# A nanobody against the helix and strand face of a Paenibacillus copper chaperone

The surface covered by this nanobody ran across a helix and a neighbouring strand of a Paenibacillus copper chaperone. It combined aromatic and aliphatic side chains with charged residues and accessible backbone groups.

Target sequence: MNDIKVSVGNLCACKEAAIRNAFAGRGALAAINVQEGMIYISYDSRLIYFVEMLEMIEEQGCSVKKLIK

Starting nanobody: QVQLVETGGGLVQPGGSLKLSCAASGSIFGLLGWGWYRQAPGKQRELVATMLSGDDALSEDSVKGRFTISRDNAKNTVYLQMNSLKPEDTAVYYCNAILGRGRITQYWGQGTQVTVSS

Here is the predicted structure of the unmutated complex.
């Protein structure tokens, strides 16, 4: 299991459930903090690659700014 | 546009080492991360190692402890140090750069062959 933090733009409470469910469908846990503009992801790299996680975030209408550990 | 060029592949005996390089030409403004992937004949391409926006590196379980990703920001270059090579590591190795400049864009190199054989 790996943990990363993704700094994002255009994050709102309206997107939290969709983001969480998208990651859960790939066996990952996403914790969303709208005020910080941060998504905290715990994932298994055998199930999802980091670039796919970024694409999933973008598909929900967010913009990816930075990835940190 | 960004072009990535891998170098450093070759033929090596089991237990040997190689260091791959991937140099980016063009601006990498907005870099989100680097990846090293590999693809063996008849298999799907798989992620091997990741360098995040900072200096944080992730290695996949199959290569953990043997492969180390690193980077030189002055040269816009990412490296893959491969130690204790096994025949199972035989593959074409590709580097990948992920940029976010309004939207996510991936760039791929042409690949470099690594062959581990007696």
């Amino acid at each position: 299991m790996n943990d990363i933090k993704v700094s994002v733009g255009n994050l709102c409470a309206c997107k939290e459930a969709a983001i969480r469910n998208a990651f859960a469908g790939r066996g990952a846990l996403a914790a969303i903090n709208v005020q910080e503009g941060m998504i905290y992801i715990s994932y298994d790299s055998r199930l999802i690659y980091f670039v796919e996680m970024l694409e999933m975030i973008e598909e929900q209408g967010c913009s990816v700014k930075k990835l940190i550990k | 546009q960004v072009q990535l060029v891998e170098t450093g592949g070759g033929l090596v005996q089991p237990g040997g080492s190689l260091k791959l390089s991937c140099a980016a030409s063009g601006s990498i403004f907005g870099l989100l991360g680097w990846g090293w992937y590999r693809q063996a004949p008849g298999k799907q391409r798989e992620l091997v190692a990741t360098m995040l926006s900072g200096d944080d590196a992730l290695s996949e379980d199959s290569v953990k402890g043997r492969f180390t990703i690193s980077r030189d920001n002055a040269k816009n270059t990412v490296y893959l140090q491969m130690n204790s090579l096994k025949p199972e590591d035989t593959a074409v190795y590709y580097c990948n750069a992920i940029l976010g400049r309004g939207r996510i864009t991936q760039y791929w190199g042409q690949g470099t062959q690594v062959t581990v054989s007696s």

Every structure and outcome here was a computed prediction, and none was measured in a laboratory. Residues are numbered sequentially along each chain, without an antibody numbering scheme. Each variant was built on, and compared with, the best design so far, called the template.

At the start, the nanobody's framework residues Y37 and L47 lay against target Y49, and its E60 hydrogen bonded to target S45. CDR1 and CDR2 covered the target's C-terminal strand and parts of the helix, while CDR3 followed the helix from target F50 to E58.

## CDR1 and CDR2 at the strand edge

S53I scored below the starting design. The serine had hydrogen bonded to the backbone of target L67, which an isoleucine side chain cannot do. The lost bond or the branched bulk may have been responsible, but the variant could not be placed reliably on the target, so its contacts were unknown.

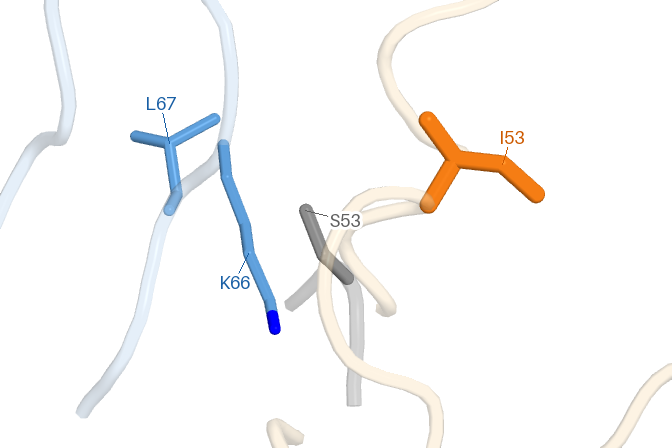
S53I is shown near target K66 and L67, with the old side chain gray, the new one orange and target residues blue. These views use one predicted model apiece and draw its polar contacts as dashes; the text goes by what most predictions agree on, which may be fewer bonds.

L32Y+S53I+R103Y was predicted to be severely damaging. Binder L32 had nestled against target L54, V64 and L67, whereas R103 only grazed target E58. Again no trustworthy arrangement emerged. Tyrosine may have been too large for the leucine's place, though its effect was not isolated. The starting design remained the template.

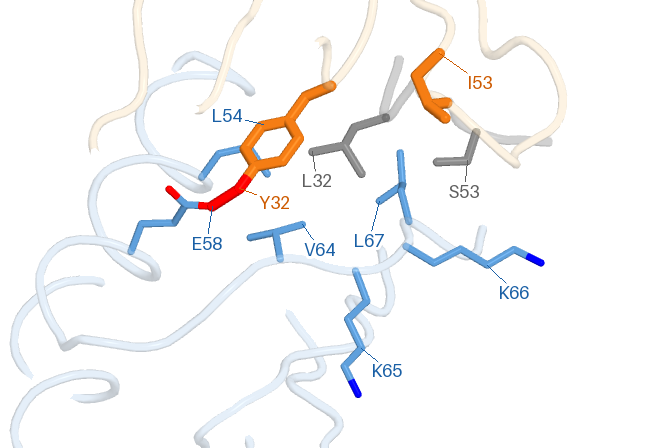
L32Y and S53I are shown with target L54, E58, V64, K65, K66 and L67.

## The helix and the adjoining hydrophobic patch

Q106A improved the modelled interface greatly and became the template. Both side chains at this CDR3 position rested on target V51, so a small nonpolar group plausibly suited the valine better than a long polar one. Contacts also shifted elsewhere. Binder L47 traded its packing on target Y49 for S45 and F50, binder S53 met target K66, and binder L32 let go of target L54 and L67.

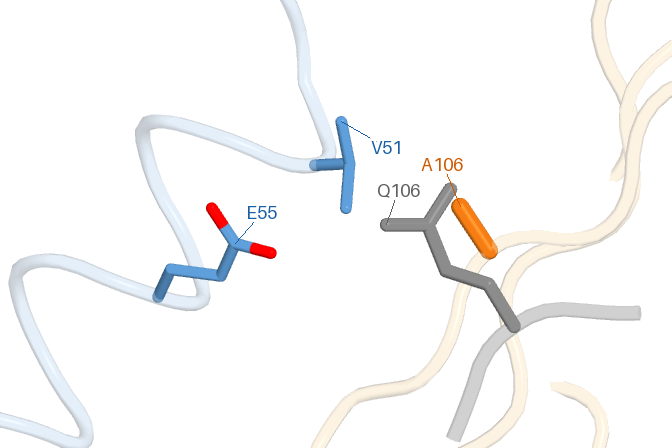
Q106A is shown beside target V51 and E55.

G33L+D56T+T105L was predicted to be advantageous, and all three changes were kept. Glycine 33 had made no lasting contact, but leucine reached target F50 and L67, bridging helix and strand. Binder T56 lay against target K69 as the aspartate had, and position 105 stayed off the target. The added hydrophobic packing was the likeliest explanation, although it was never tested alone. Binder S53 lost its contact with target K66 and its hydrogen bonds to L67, so those bonds appeared dispensable here.

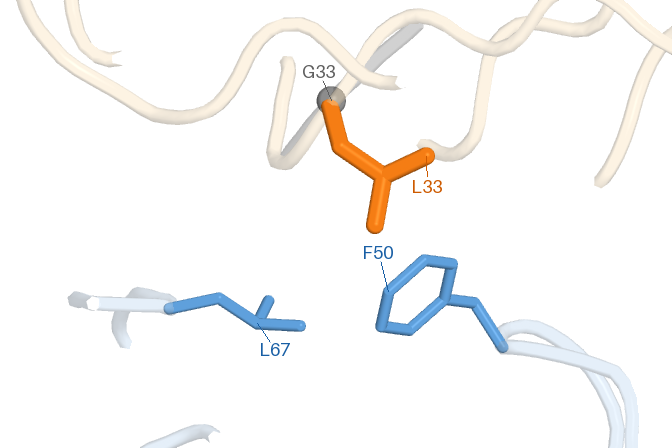
G33L is shown with target F50 and L67.

With T50V+L52Q+R103L, the modelled interface deteriorated sharply. In the template, binder T50 touched target F50, binder L52 sat among target I4, L67, I68 and K69, and binder R103 skimmed target E58. The variant gave no dependable binding geometry and was dropped. A polar amide in the largely hydrophobic surroundings of L52 was a reasonable suspect, but the other changes could have contributed.

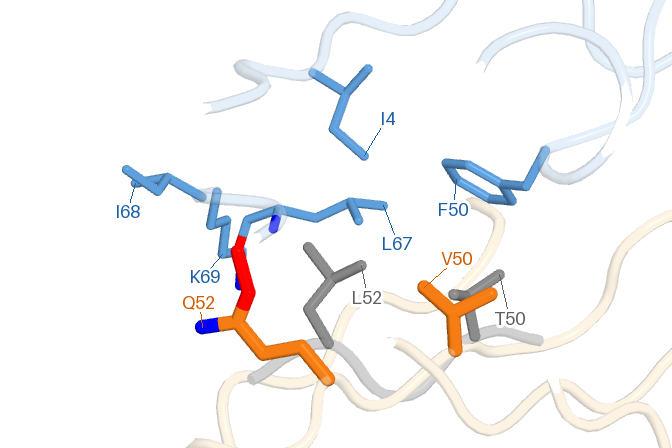
L52Q and T50V are shown with target I4, F50, L67, I68 and K69.

## The charged rim and the residues behind it

R103H was predicted to be tolerated, with no clear gain, and was not kept. Histidine, like arginine, only brushed target E58, suggesting that the positive charge had contributed little. Binder I98 picked up a contact with target L54, to no evident benefit.

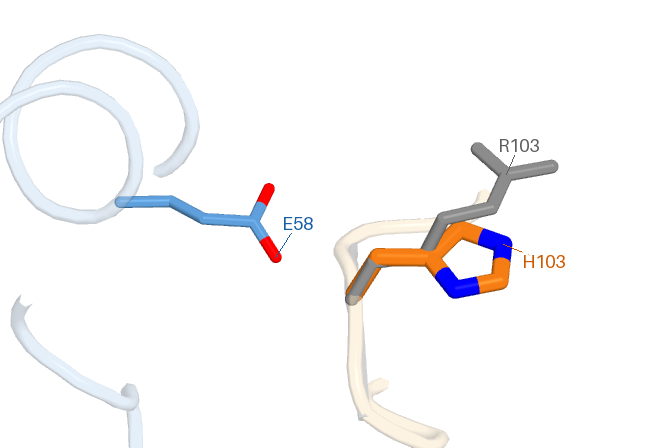
R103H is shown near target E58.

L58M scored above the template and replaced it. Both residues at this CDR2 position leaned on target K69, so the contacts did not explain the gain. Flexible methionine may have fitted more comfortably along the hydrocarbon part of the lysine.

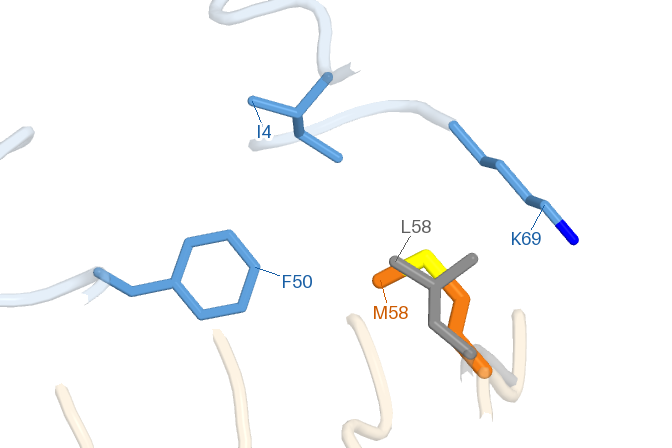
L58M is shown with target I4, F50 and K69.

W34M+S53A+A57P scored about level with the template and was set aside. Binder positions 34 and 53 had no stable contact before or after, and position 57 stayed at the very edge of target K69. Binder M58 gained packing on target F50, and binder E60 a hydrogen bond to target N2, without a net advantage.

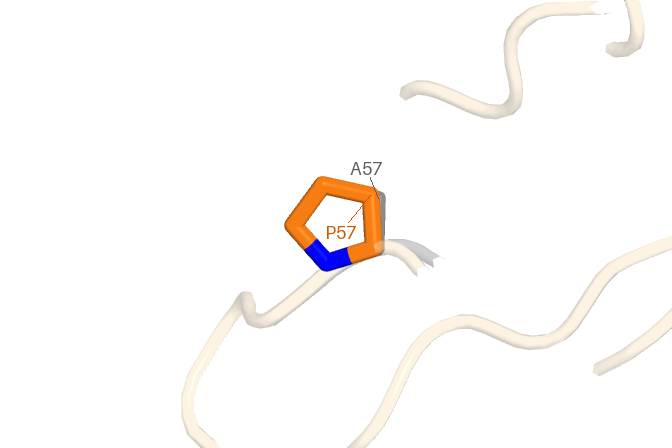
A57P is shown, with no target residue close enough to draw.

W34M alone was expected to give a weaker binder and was rejected. Neither residue engaged the target, and the bond from binder E60 to target N2 appeared again. This position usually points into a nanobody's core, so tryptophan may have supported CDR1 from behind. If so, S53A or A57P had perhaps offset its loss in the previous variant.

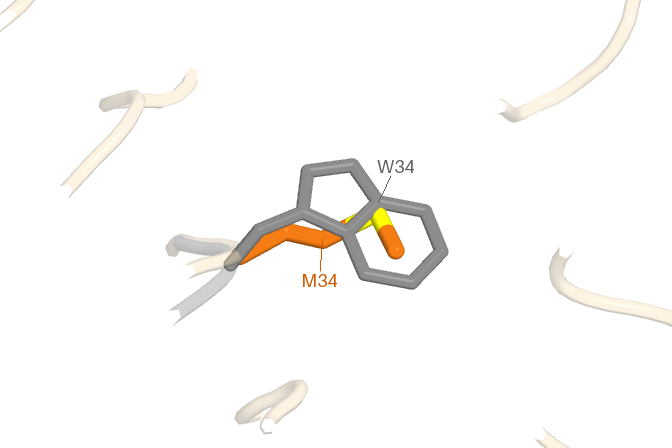
W34M is shown, with no target residue within drawing range.

G102P left the modelled interface about as good as before and was not adopted. Glycine's faint contact with target E58 disappeared. This part of CDR3 apparently accepted a rigid residue without profiting from it.

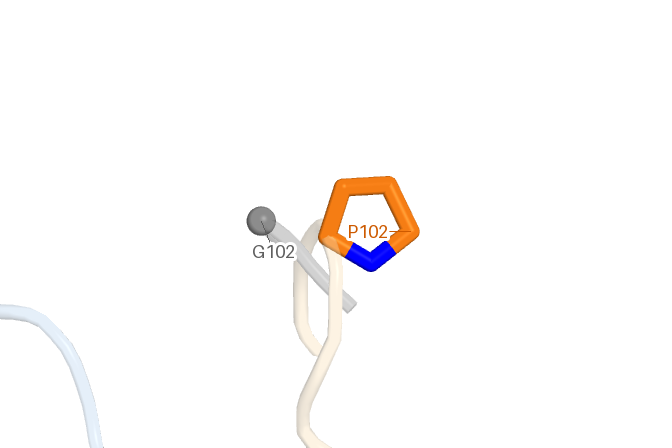
G102P is shown, with no target residue near enough to include.

## Between helix and strand

L33I+T50M scored far below the template. Binder I33 still reached target F50 and L67, and binder M50 still touched target F50. Binder L52 gained target I4, while binder L32 lost target V64. These modest shifts hardly explained so large a drop. Branching closer to the backbone at 33, or greater length at 50, may have spoiled the fit around the phenylalanine.

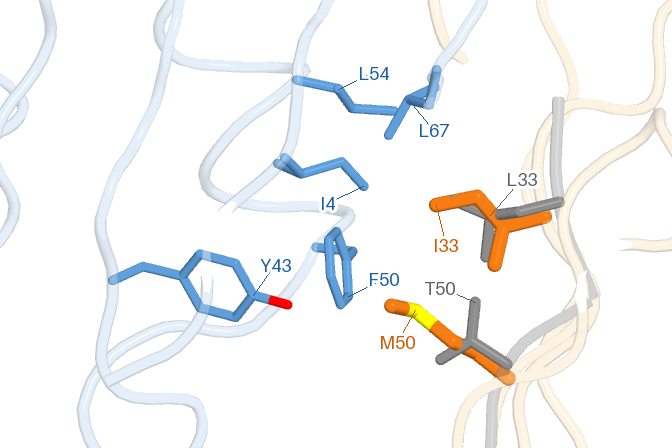
L33I and T50M are shown with target I4, Y43, F50, L54 and L67.

S53A+L99F was predicted to be neutral, and the template stood. Neither binder position held a persistent contact before or after, which probably explained why removing a hydroxyl and adding a ring mattered so little.

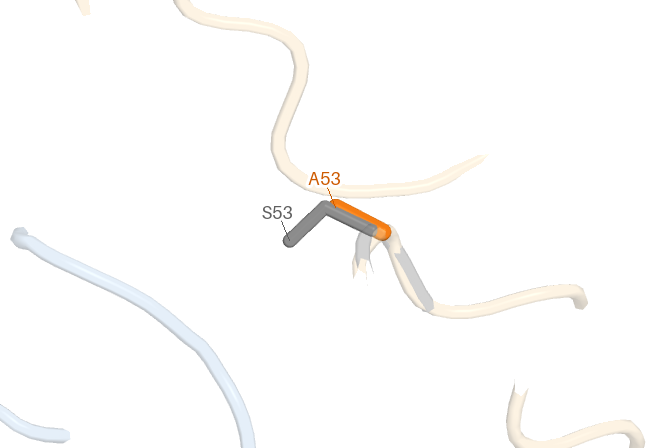
S53A is shown, with no target residue close enough to appear.

G54D+G100T was expected to be a stronger binder and became the template. Neither glycine had made steady contact, whereas binder D54 just reached target K66 and binder T100 lightly touched target V64. Attraction between aspartate and lysine could have helped, as could stiffer loops after the loss of two glycines. The contacts were slight, and neither change could be credited separately.

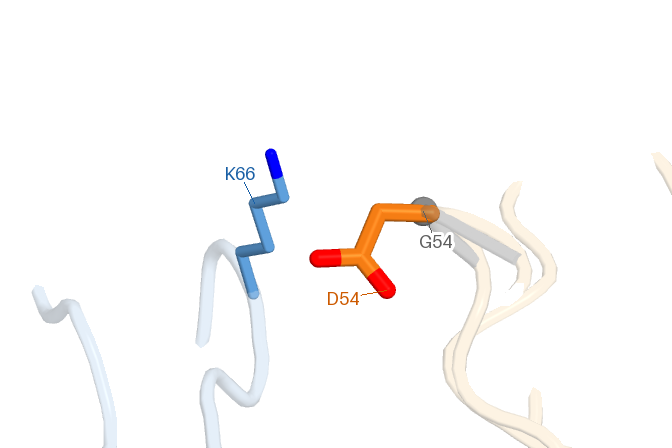
G54D is shown near target K66.

L32Q+T50S was predicted to be damaging and was discarded. Binder L32 had by now been lying against both target V64 and L67. Glutamine kept the L67 contact and hydrogen bonded to the backbone of target K65 and L67, while binder T100 settled onto target V64. However, serine at 50 scarcely reached target F50, binder L33 lost target L67, and binder I98 lost target L54. The new hydrogen bonds seemingly did not repay the lost hydrophobic packing.

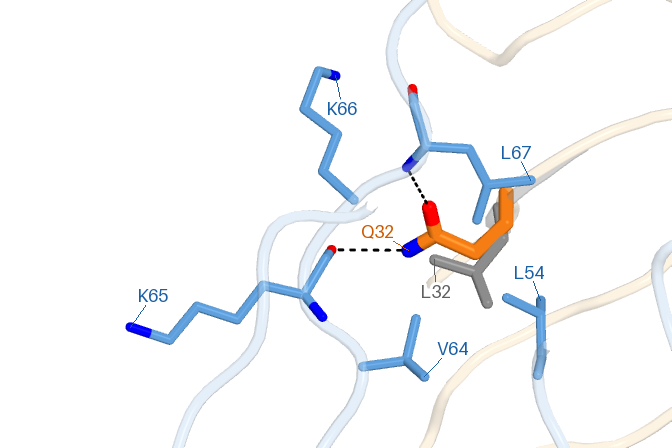
L32Q is shown with target L54, V64, K65, K66 and L67.

## CDR2 and CDR3 across the site

S53E scored much like the template and was not carried forward. Serine had been in marginal contact with target K66, and glutamate made no steady contact at all. Placing an acid near a lysine was not enough to produce a salt bridge in the model.

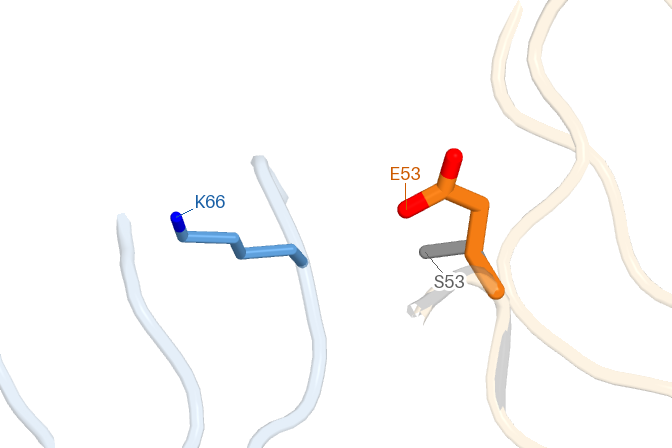
S53E is shown near target K66.

T50H+I98M+G102K made the modelled interface deteriorate badly. Histidine still lay against target F50, but methionine at 98 kept only target V51 and L54, losing the isoleucine's contact with F50. Lysine at 102 formed no lasting pair with target E58, which glycine had grazed. Binder L33 also lost target L67. New contacts from binder L32 to target K66, and from binder T100 to the backbone of target V64, did not compensate. Disturbed packing around the phenylalanine was a plausible cause, though no single change could be blamed.

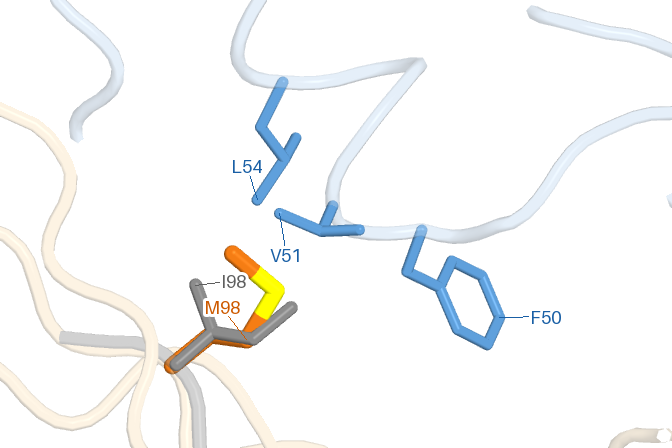
I98M is shown with target F50, V51 and L54.

## The whole interface

The best design carried G33L+G54D+D56T+L58M+G100T+T105L+Q106A. It scored far above the start, and its interface was predicted with confidence.

Final nanobody: QVQLVETGGGLVQPGGSLKLSCAASGSIFGLLLWGWYRQAPGKQRELVATMLSDDTAMSEDSVKGRFTISRDNAKNTVYLQMNSLKPEDTAVYYCNAILTRGRILAYWGQGTQVTVSS

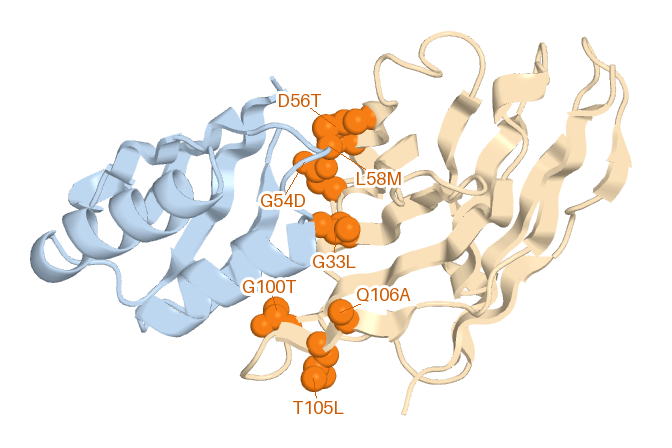
The final complex is shown with the target pale blue, the binder pale orange and the side chains that differ from the start as orange spheres.

The predictions favored aliphatic cover for target F50, V51, L54, V64 and L67, supplied by binder L32, L33, L47, L52, I98 and I104. Around that patch, binder Y37 rested on target Y49, and binder T56 and M58 on target K69. Hydrogen bonds joined binder E60 to target S45, the backbone of binder R45 to target Y49, and the backbone of binder I104 to target E58.

On the binder, the clearest preferences were alanine over glutamine at 106, methionine over leucine at 58, and tryptophan over methionine at 34. Leucine at 33, aspartate at 54 and threonine at 100 were favored only as parts of combinations. Threonine looked safest at 50, since every variant replacing it scored lower, although each carried other changes too. The predictions argued against isoleucine at 53 and, less directly, against polar or oversized replacements for the leucines at 32 and 52. Overall, they favored a close nonpolar fit around target F50 and L67 over extra hydrogen bonds gained at its expense.